# Exploring mutations in a nanobody against a UPF0102 protein

The target is the UPF0102 protein UZ11_BCD004000653 from Bacteroidota, or possibly one domain of it.

Target sequence: MKSNRLIGEKGESIACQYLIEHGYTLLERNWTVGHKEIDIICKDDDLYVFVEVKTRKVLKQGLPEESISEQKIKSVTDAALIFLEDKKYKDIRFDVISIILKNESQFELLHIKDAFY

Starting nanobody: QVQLQESGGGLVQAGGSLRLSCAASGGTFDLNVTGWFRQAPGKEREFVAASLLYFNFAYYADSVRGRFTISRDNAKNTVYLEMNSLKPEDTAVYYCAATDQPNVSLLDPDSYSFWGQGTQVTVSS

Structure prediction before any mutation:
Amino acid sequence: MKSNRLIGEKGESIACQYLIEHGYTLLERNWTVGHKEIDIICKDDDLYVFVEVKTRKVLKQGLPEESISEQKIKSVTDAALIFLEDKKYKDIRFDVISIILKNESQFELLHIKDAFY
Amino acid sequence: QVQLQESGGGLVQAGGSLRLSCAASGGTFDLNVTGWFRQAPGKEREFVAASLLYFNFAYYADSVRGRFTISRDNAKNTVYLEMNSLKPEDTAVYYCAATDQPNVSLLDPDSYSFWGQGTQVTVSS
């Protein structure tokens, strides 16, 4: 069943558009190094921001809970350091964007800045 | 106007447990983030834990990680802080805080729009 991949791709598109509208410069989407992936890499002015996108669809029985494992946190942080190896930076930030798809055209978005370290 | 009411504070011996409650009332919208801060005498208010409305990710200050658990009952508009293995250093006024903003810096008190009046927790040795 391919619905989870399509839901995730829709959520990532919504997140990218949100970031552009709020003044972020998008650098990478679905950036991969080894077995690690970062959903979105962007900049808020000179600040590198690494974004995990969590997308859920409203179900008849309610909204399922969402989590981020310690293993995922380590994977994203390790990947971010690799991405930054050839770049000059002072500070970085890890964010979560949570997207809830209500129907074909409606969603809710919550942007959590500094969501993990 | 959203109002937050803490309850469950009190005096407990070191190693003991307490459960704090934060009930939200007076509003018609979902609180995107609800969390707990604490303030000991002579110190600045510091972050303890936060829970997100539709996301079971919980964030904890290092000093309480593994001992405190935040949980949420959306049907009751209530957030709980279950505090185990309490230490005298946990003695403080505990404040419930919340925001309905679409973006938030979890550790920053200025990101939170609504605050309770606080409940005292005292941990004796």
């Amino acid at each position: 069943m391919k619905s989870n991949r399509l839901i995730g791709e829709k959520g990532e598109s919504i997140a990218c558009q949100y970031l552009i509208e709020h003044g972020y410069t998008l650098l990478e989407r679905n950036w991969t190094v080894g077995h690690k992936e970062i959903d979105i890499i962007c900049k808020d002015d000179d600040l590198y921001v690494f974004v995990e996108v969590k997308t859920r669809k409203v179900l008849k029985q309610g909204l399922p809970e969402e989590s981020i494992s310690e293993q995922k946190i380590k994977s994203v942080t390790d990947a971010a350091l690799i991405f930054l190896e050839d770049k000059k930076y002072k500070d970085i930030r890890f964010d979560v964007i949570s997207i809830i798809l209500k129907n074909e055209s409606q969603f809710e978005l919550l942007h959590i800045k500094d969501a993990f370290y | 106007q959203v109002q937050l009411q803490e309850s469950g504070g009190g005096l407990v011996q070191a190693g003991g447990s307490l459960r704090l409650s934060c009930a939200a009332s007076g509003g018609t919208f979902d609180l995107n983030v609800t969390g707990w801060f604490r303030q000991a005498p002579g110190k600045e208010r510091e972050f303890v834990a936060a829970s997100l409305l539709y996301f079971n990710f919980a964030y904890y200050a290092d000093s309480v990680r593994g001992r405190f658990t935040i949980s949420r009952d959306n049907a009751k508009n209530t957030v709980y802080l279950e505090m185990n293995s309490l230490k005298p250093e946990d003695t403080a006024v505990y404040y419930c805080a919340a925001t309905d903003q679409p973006n938030v810096s979890l550790l920053d008190p200025d990101s939170y729009s609504f605050w309770g009046q606080g409940t005292q927790v005292t941990v004796s040795s």

Residues are numbered sequentially along each chain. Every structure and every gain, loss or tie below is computed, not measured.

The nanobody starts out resting on two of its binding loops. In CDR3, Pro102 and Val104 make backbone hydrogen bonds along the target strand carrying His111 and Lys113, while Asn103 and Leu106 pack against it. In CDR2, Leu52 covers target Leu110 and Ile112, Tyr54 meets Ile100, Asn56 hydrogen-bonds to Glu65, and Tyr59 lies on Ala115. This design is the current lead as the rounds begin.

## Round 1: Leu53Ile + Tyr54Val + Phe55Ile + Pro102Tyr

This variant is predicted to bind less strongly. In the lead, Tyr54 packs on target Ile100 and Pro102 bonds to His111, while Phe55 makes only glancing contact and Leu53 nothing steady. The variant cannot be placed reliably, so the cause stays open.

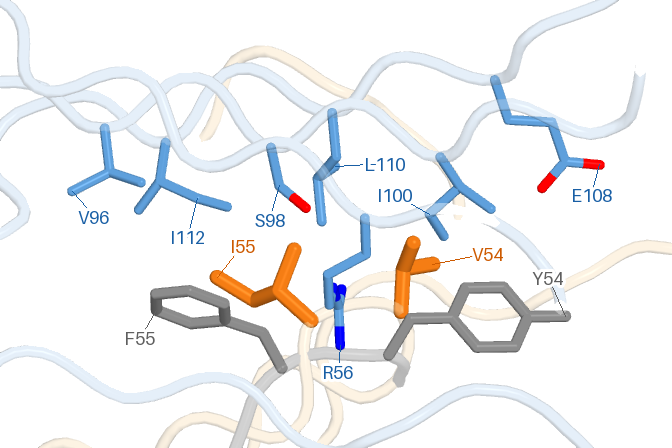
Tyr54Val and Phe55Ile, overlaid on the earlier pose near target Ser98 and Ile100, with old side chains gray, new ones orange and target residues blue. These views use one predicted model apiece and draw its polar contacts as dashes; the text counts only contacts that most of the models share.

## Round 2: Tyr54Val + Phe55Ile

Taken alone, this pair is modelled as looser than the current lead, again with no dependable pose. Both CDR2 rings give way to smaller branched side chains. Reduced cover near target Ile100 may matter in this setting.

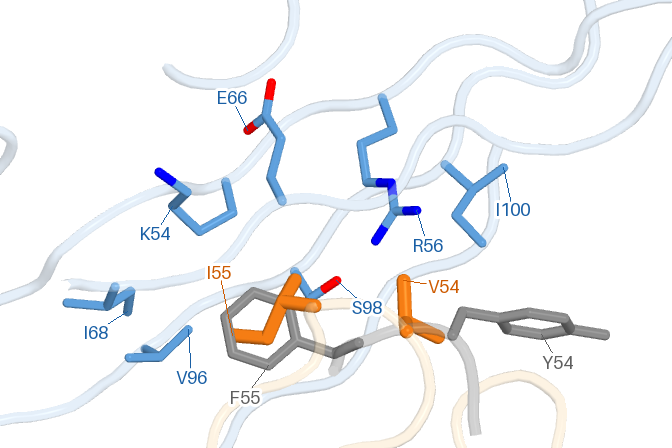
Tyr54Val and Phe55Ile near target Arg56, Ser98 and Ile100.

## Round 3: Asn103Asp + Leu106Gly

Here the mutations lower predicted binding, and the pose becomes uncertain. In the lead, Asn103 packs on target His111 and Lys113, and Leu106 on Ile112. Glycine removes a hydrophobic side chain and makes the loop more flexible, a plausible cost, though aspartate may contribute.

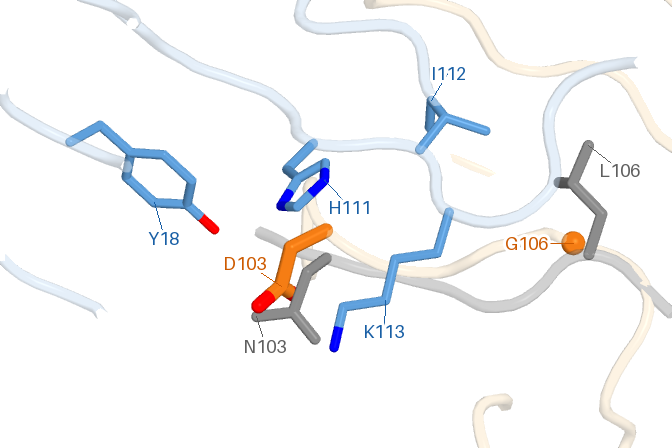
Asn103Asp and Leu106Gly, overlaid on the earlier pose beside target His111, Ile112 and Lys113.

## Round 4: Val33Asn + Tyr59Phe

With these mutations, the target is expected to find the nanobody a looser partner. Val33 in CDR1 has no steady contact in the lead, and phenylalanine retains the ring that lay on target Ala115. No trustworthy pose emerges, and the old contacts do not explain the loss.

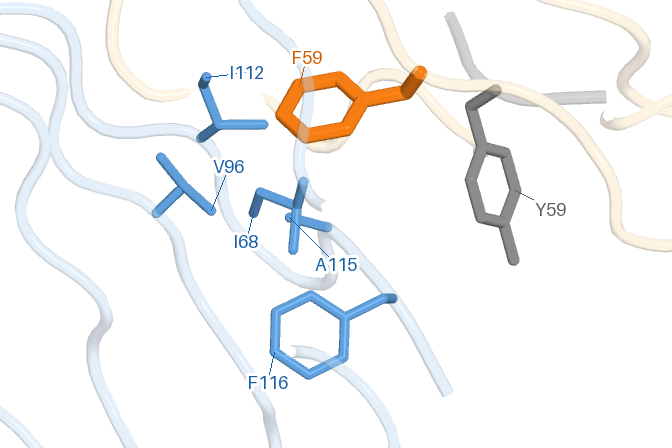
Tyr59Phe near target Ala115 and Phe116.

## Round 5: Phe55Gly + Asn56Arg

This variant is predicted to bind about as strongly, in a shifted pose. Gly55 only brushes target Pro64. The new arginine makes backbone hydrogen bonds with target Arg56 and Glu65 and packs on Ile100, while binder Leu53 gains Ser98, Ile100 and Leu110. The new contacts bring no net advantage, so the starting design remains the lead.

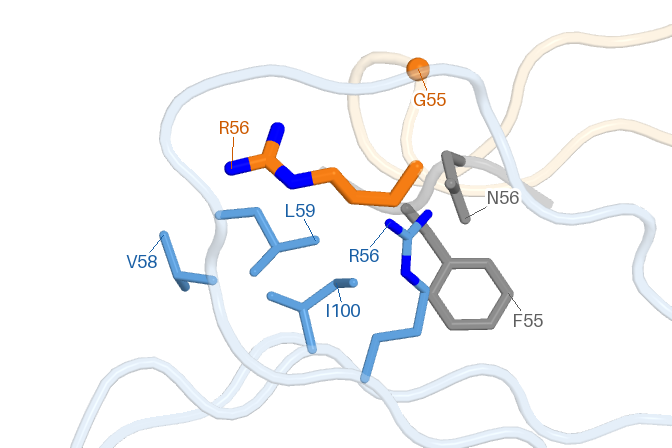
Phe55Gly and Asn56Arg near target Arg56 and Ile100, with the old binder laid onto the new pose.

## Round 6: Pro102Arg + Asn103Glu

This CDR3 variant is computed to be far tighter than the current lead, and replaces it. Arg102 keeps the backbone bond to target His111 and adds a salt bridge to Glu108. Glu103 keeps the packing on His111 and Lys113 and forms a salt bridge with that lysine.

Each new charge meets its opposite, which likely explains much of the gain, though their shares are unknown. CDR2 also gains contacts, including a backbone bond from Ala58 to target Glu66.

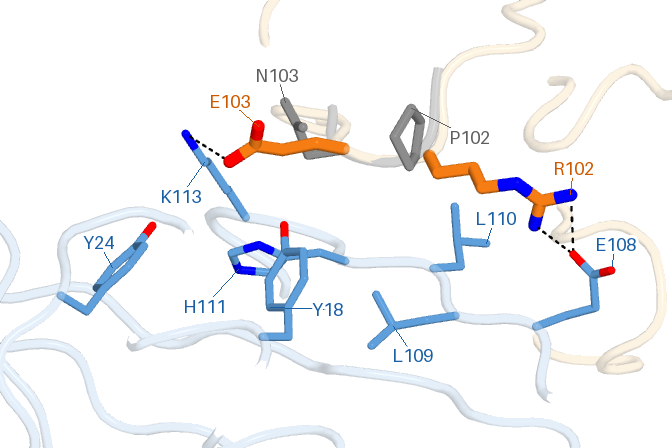
Pro102Arg and Asn103Glu beside target Glu108, His111 and Lys113.

## Round 7: Asn32Thr + Leu52Val + Phe57Tyr + Asp100Asn

Here the mutations raise predicted binding, and all are carried forward. Thr32 packs on target Leu110, which asparagine only grazed, while the shorter Val52 releases Leu110 and keeps Ile112. Threonine's methyl group may suit that hydrophobic spot. Tyr57 retains target Ile68 but leaves Lys54, Glu66 and Ser67. Binder position 100 still has no steady contact.

The pose shifts, bringing binder Tyr54 onto Leu63 and Phe55 onto Lys54 while breaking Ala58's backbone bond. No single mutation can claim the gain.

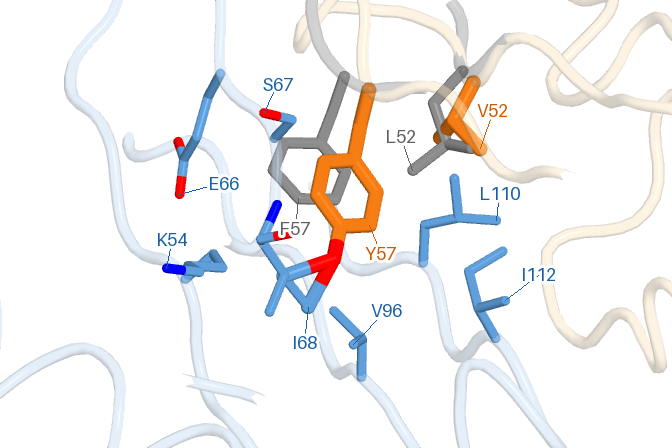
Leu52Val and Phe57Tyr near target Ile68, Leu110 and Ile112.

## Round 8: Leu31Ile + Ser105Thr

The target is expected to find this variant an essentially unchanged partner. Binder position 31 makes no steady contact either way, and Thr105 skims target Lys113 and Asp114 where serine skimmed Lys113. These conservative, peripheral swaps are not kept.

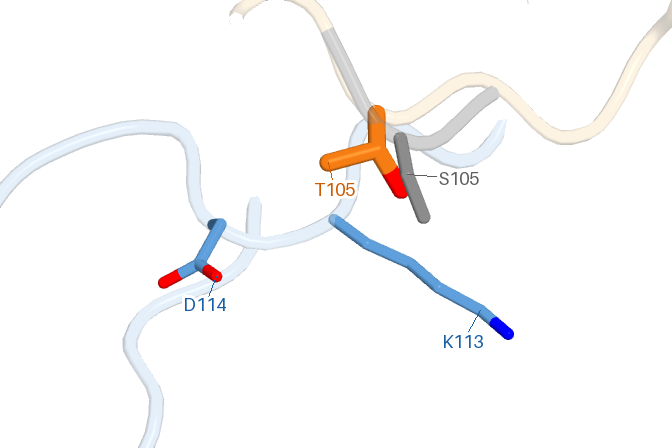
Ser105Thr beside target Lys113 and Asp114.

## Round 9: Arg102His + Val104Asp

This variant is predicted to bind far less strongly and has no reliable pose. Histidine is shorter than arginine and mostly uncharged, a poor substitute in the salt bridge to target Glu108. Aspartate would put a charge near hydrophobic Ile112, and it favors strand geometry less than valine does. Either could disrupt CDR3's pairing with the target.

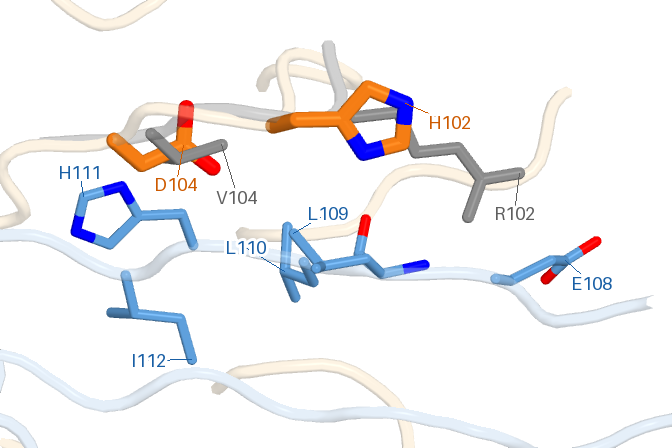
Arg102His and Val104Asp near target Glu108, His111 and Ile112.

## Round 10: Tyr54Asn + Phe55Ile

This variant is modelled as indistinguishable from the current lead, which stays. Asn54 loses target Leu63, keeps Ile100 and gains a backbone hydrogen bond to Arg56. Ile55 packs on Ser98 instead of Lys54. Both rings now appear dispensable, so the loss in round 2 may depend on the surrounding design.

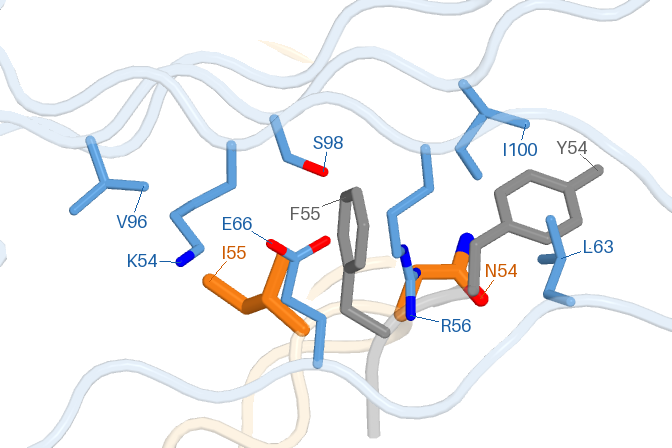
Tyr54Asn and Phe55Ile near target Arg56, Ser98 and Ile100.

## Round 11: Phe55Leu + Tyr59Ser

Here the mutations raise predicted binding greatly, giving a new lead. Leu55 keeps target Lys54 and adds Ser98. Ser59 replaces packing on Ala115 with a hydrogen bond to its backbone. A small hydroxyl-bearing side chain may let the surfaces approach more closely, consistent with binder Leu106 now reaching Ala115 and Asn56 reaching Ser67.

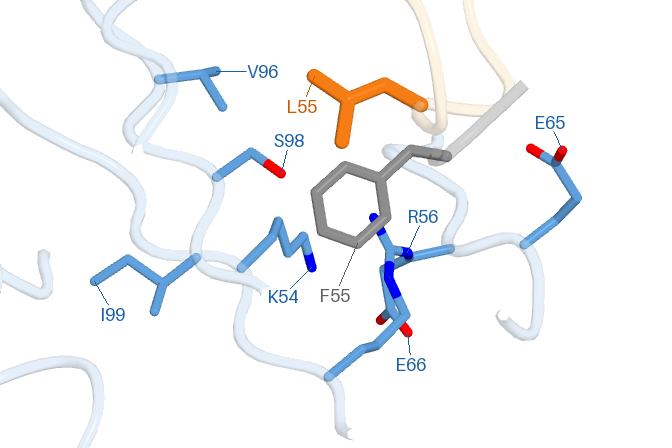
Phe55Leu near target Lys54 and Ser98.

## Round 12: Ser59Tyr + Val104Ile

The target is predicted to find this variant a far looser partner. Tyr59 returns to packing on target Ala115, giving up the hydrogen bond. Ile104 keeps its backbone bonds and Ile112 contact and adds Leu110. However, binder Leu106 loses Ala115 and its backbone bond to Lys113, and Leu107 leaves Asp114. Extra bulk at either position may pry this end of CDR3 away.

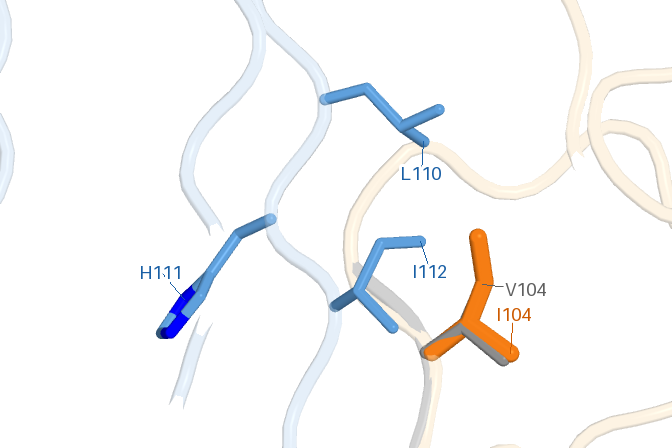
Val104Ile beside target Leu110, His111 and Ile112.

## Round 13: Val33Tyr + Tyr54Ile + Asn56His + Glu103Ser

This variant is expected to bind far less strongly, and its placement is unresolved. Serine cannot keep the salt bridge to target Lys113, a likely cost. The other mutations enlarge a residue grazing target Ile112, remove the ring on Leu63 and Ile100, and alter the residue against Glu66 and Ser67, so blame cannot be assigned.

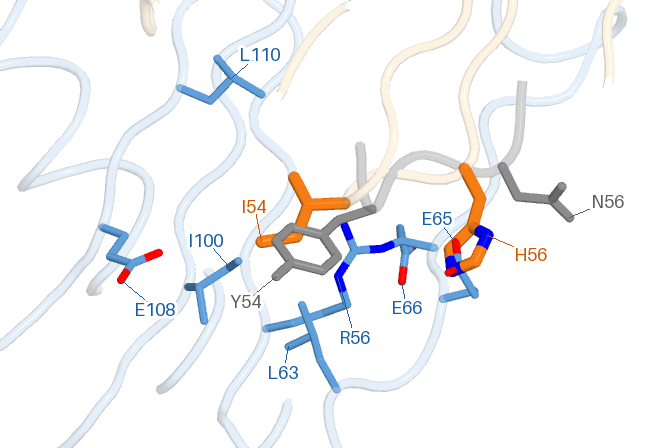
Tyr54Ile and Asn56His, overlaid on the earlier pose near target Leu63, Glu66 and Ile100.

## Round 14: Thr32Trp + Glu103Leu

This variant is computed to be far looser than the current lead. Trp32 adds target Ile100 to its Leu110 contact, and Leu103 packs on His111 and Lys113, but the salt bridge disappears. Added packing seems a poor replacement for the charge pair, although tryptophan's bulk could also hurt.

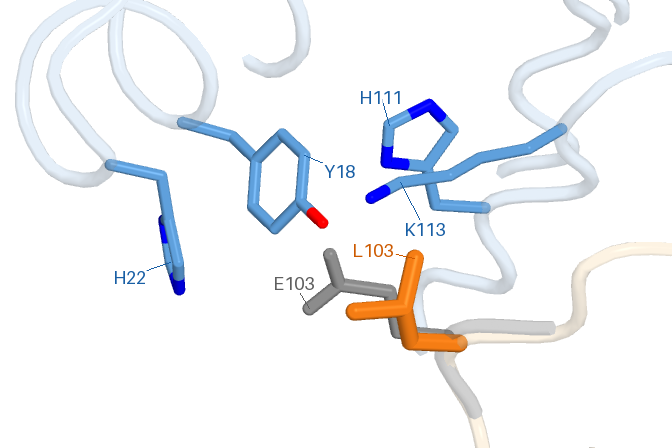
Glu103Leu beside target His111 and Lys113.

## Round 15: Val52Ala + Tyr54Val

Here the mutations keep predicted binding steady and are not adopted. Ala52 only skims target Leu110 and Ile112. Val54 loses Leu63 but retains Ile100 and the backbone bond to Arg56, which may be why the smaller side chain is tolerated.

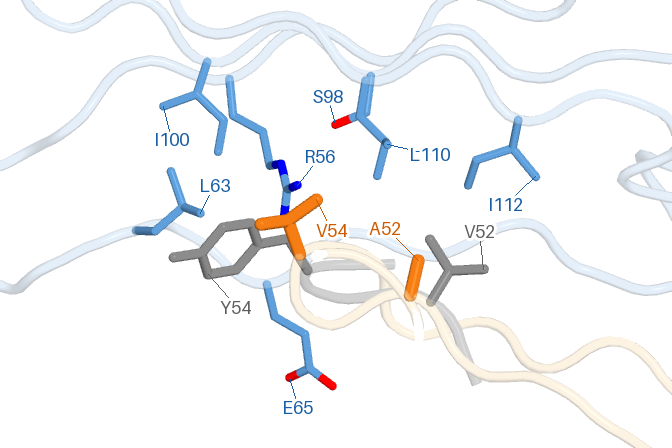
Val52Ala and Tyr54Val near target Arg56, Ile100 and Ile112.

## What the target asks of a binder

The best design is the round 11 lead, carrying Asn32Thr + Leu52Val + Phe55Leu + Phe57Tyr + Tyr59Ser + Asp100Asn + Pro102Arg + Asn103Glu. Its interface is confidently modelled, and it is predicted to bind far more strongly than the start.

Final nanobody: QVQLQESGGGLVQAGGSLRLSCAASGGTFDLTVTGWFRQAPGKEREFVAASVLYLNYASYADSVRGRFTISRDNAKNTVYLEMNSLKPEDTAVYYCAATNQREVSLLDPDSYSFWGQGTQVTVSS

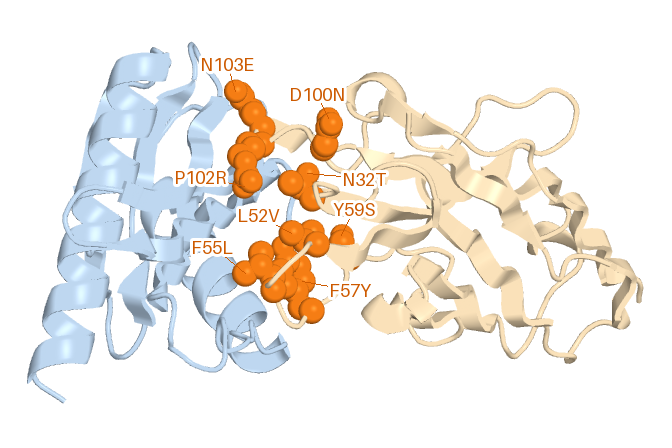
The final complex, with the target pale blue, the binder pale orange and side chains changed from the start as orange spheres.

The predictions favor a CDR3 whose backbone pairs with target His111 and Lys113, with matched charges alongside: Arg102 for target Glu108 and Glu103 for Lys113. Binder Val104 and Leu106 supply hydrophobic cover for Ile112, and Thr32 for Leu110. In CDR2, they favor Leu55 against target Lys54 and Ser98, Tyr57 on Ile68, and a small hydrogen-bonding Ser59 at Ala115. Binder positions 52 and 54 accept smaller residues once the rest is in place.

They disfavor variants that drop either salt bridge, put charge or extra bulk at binder position 104, strip Leu106 to glycine, or restore tyrosine at 59. Because the mutations always come in combination, each preference remains an inference.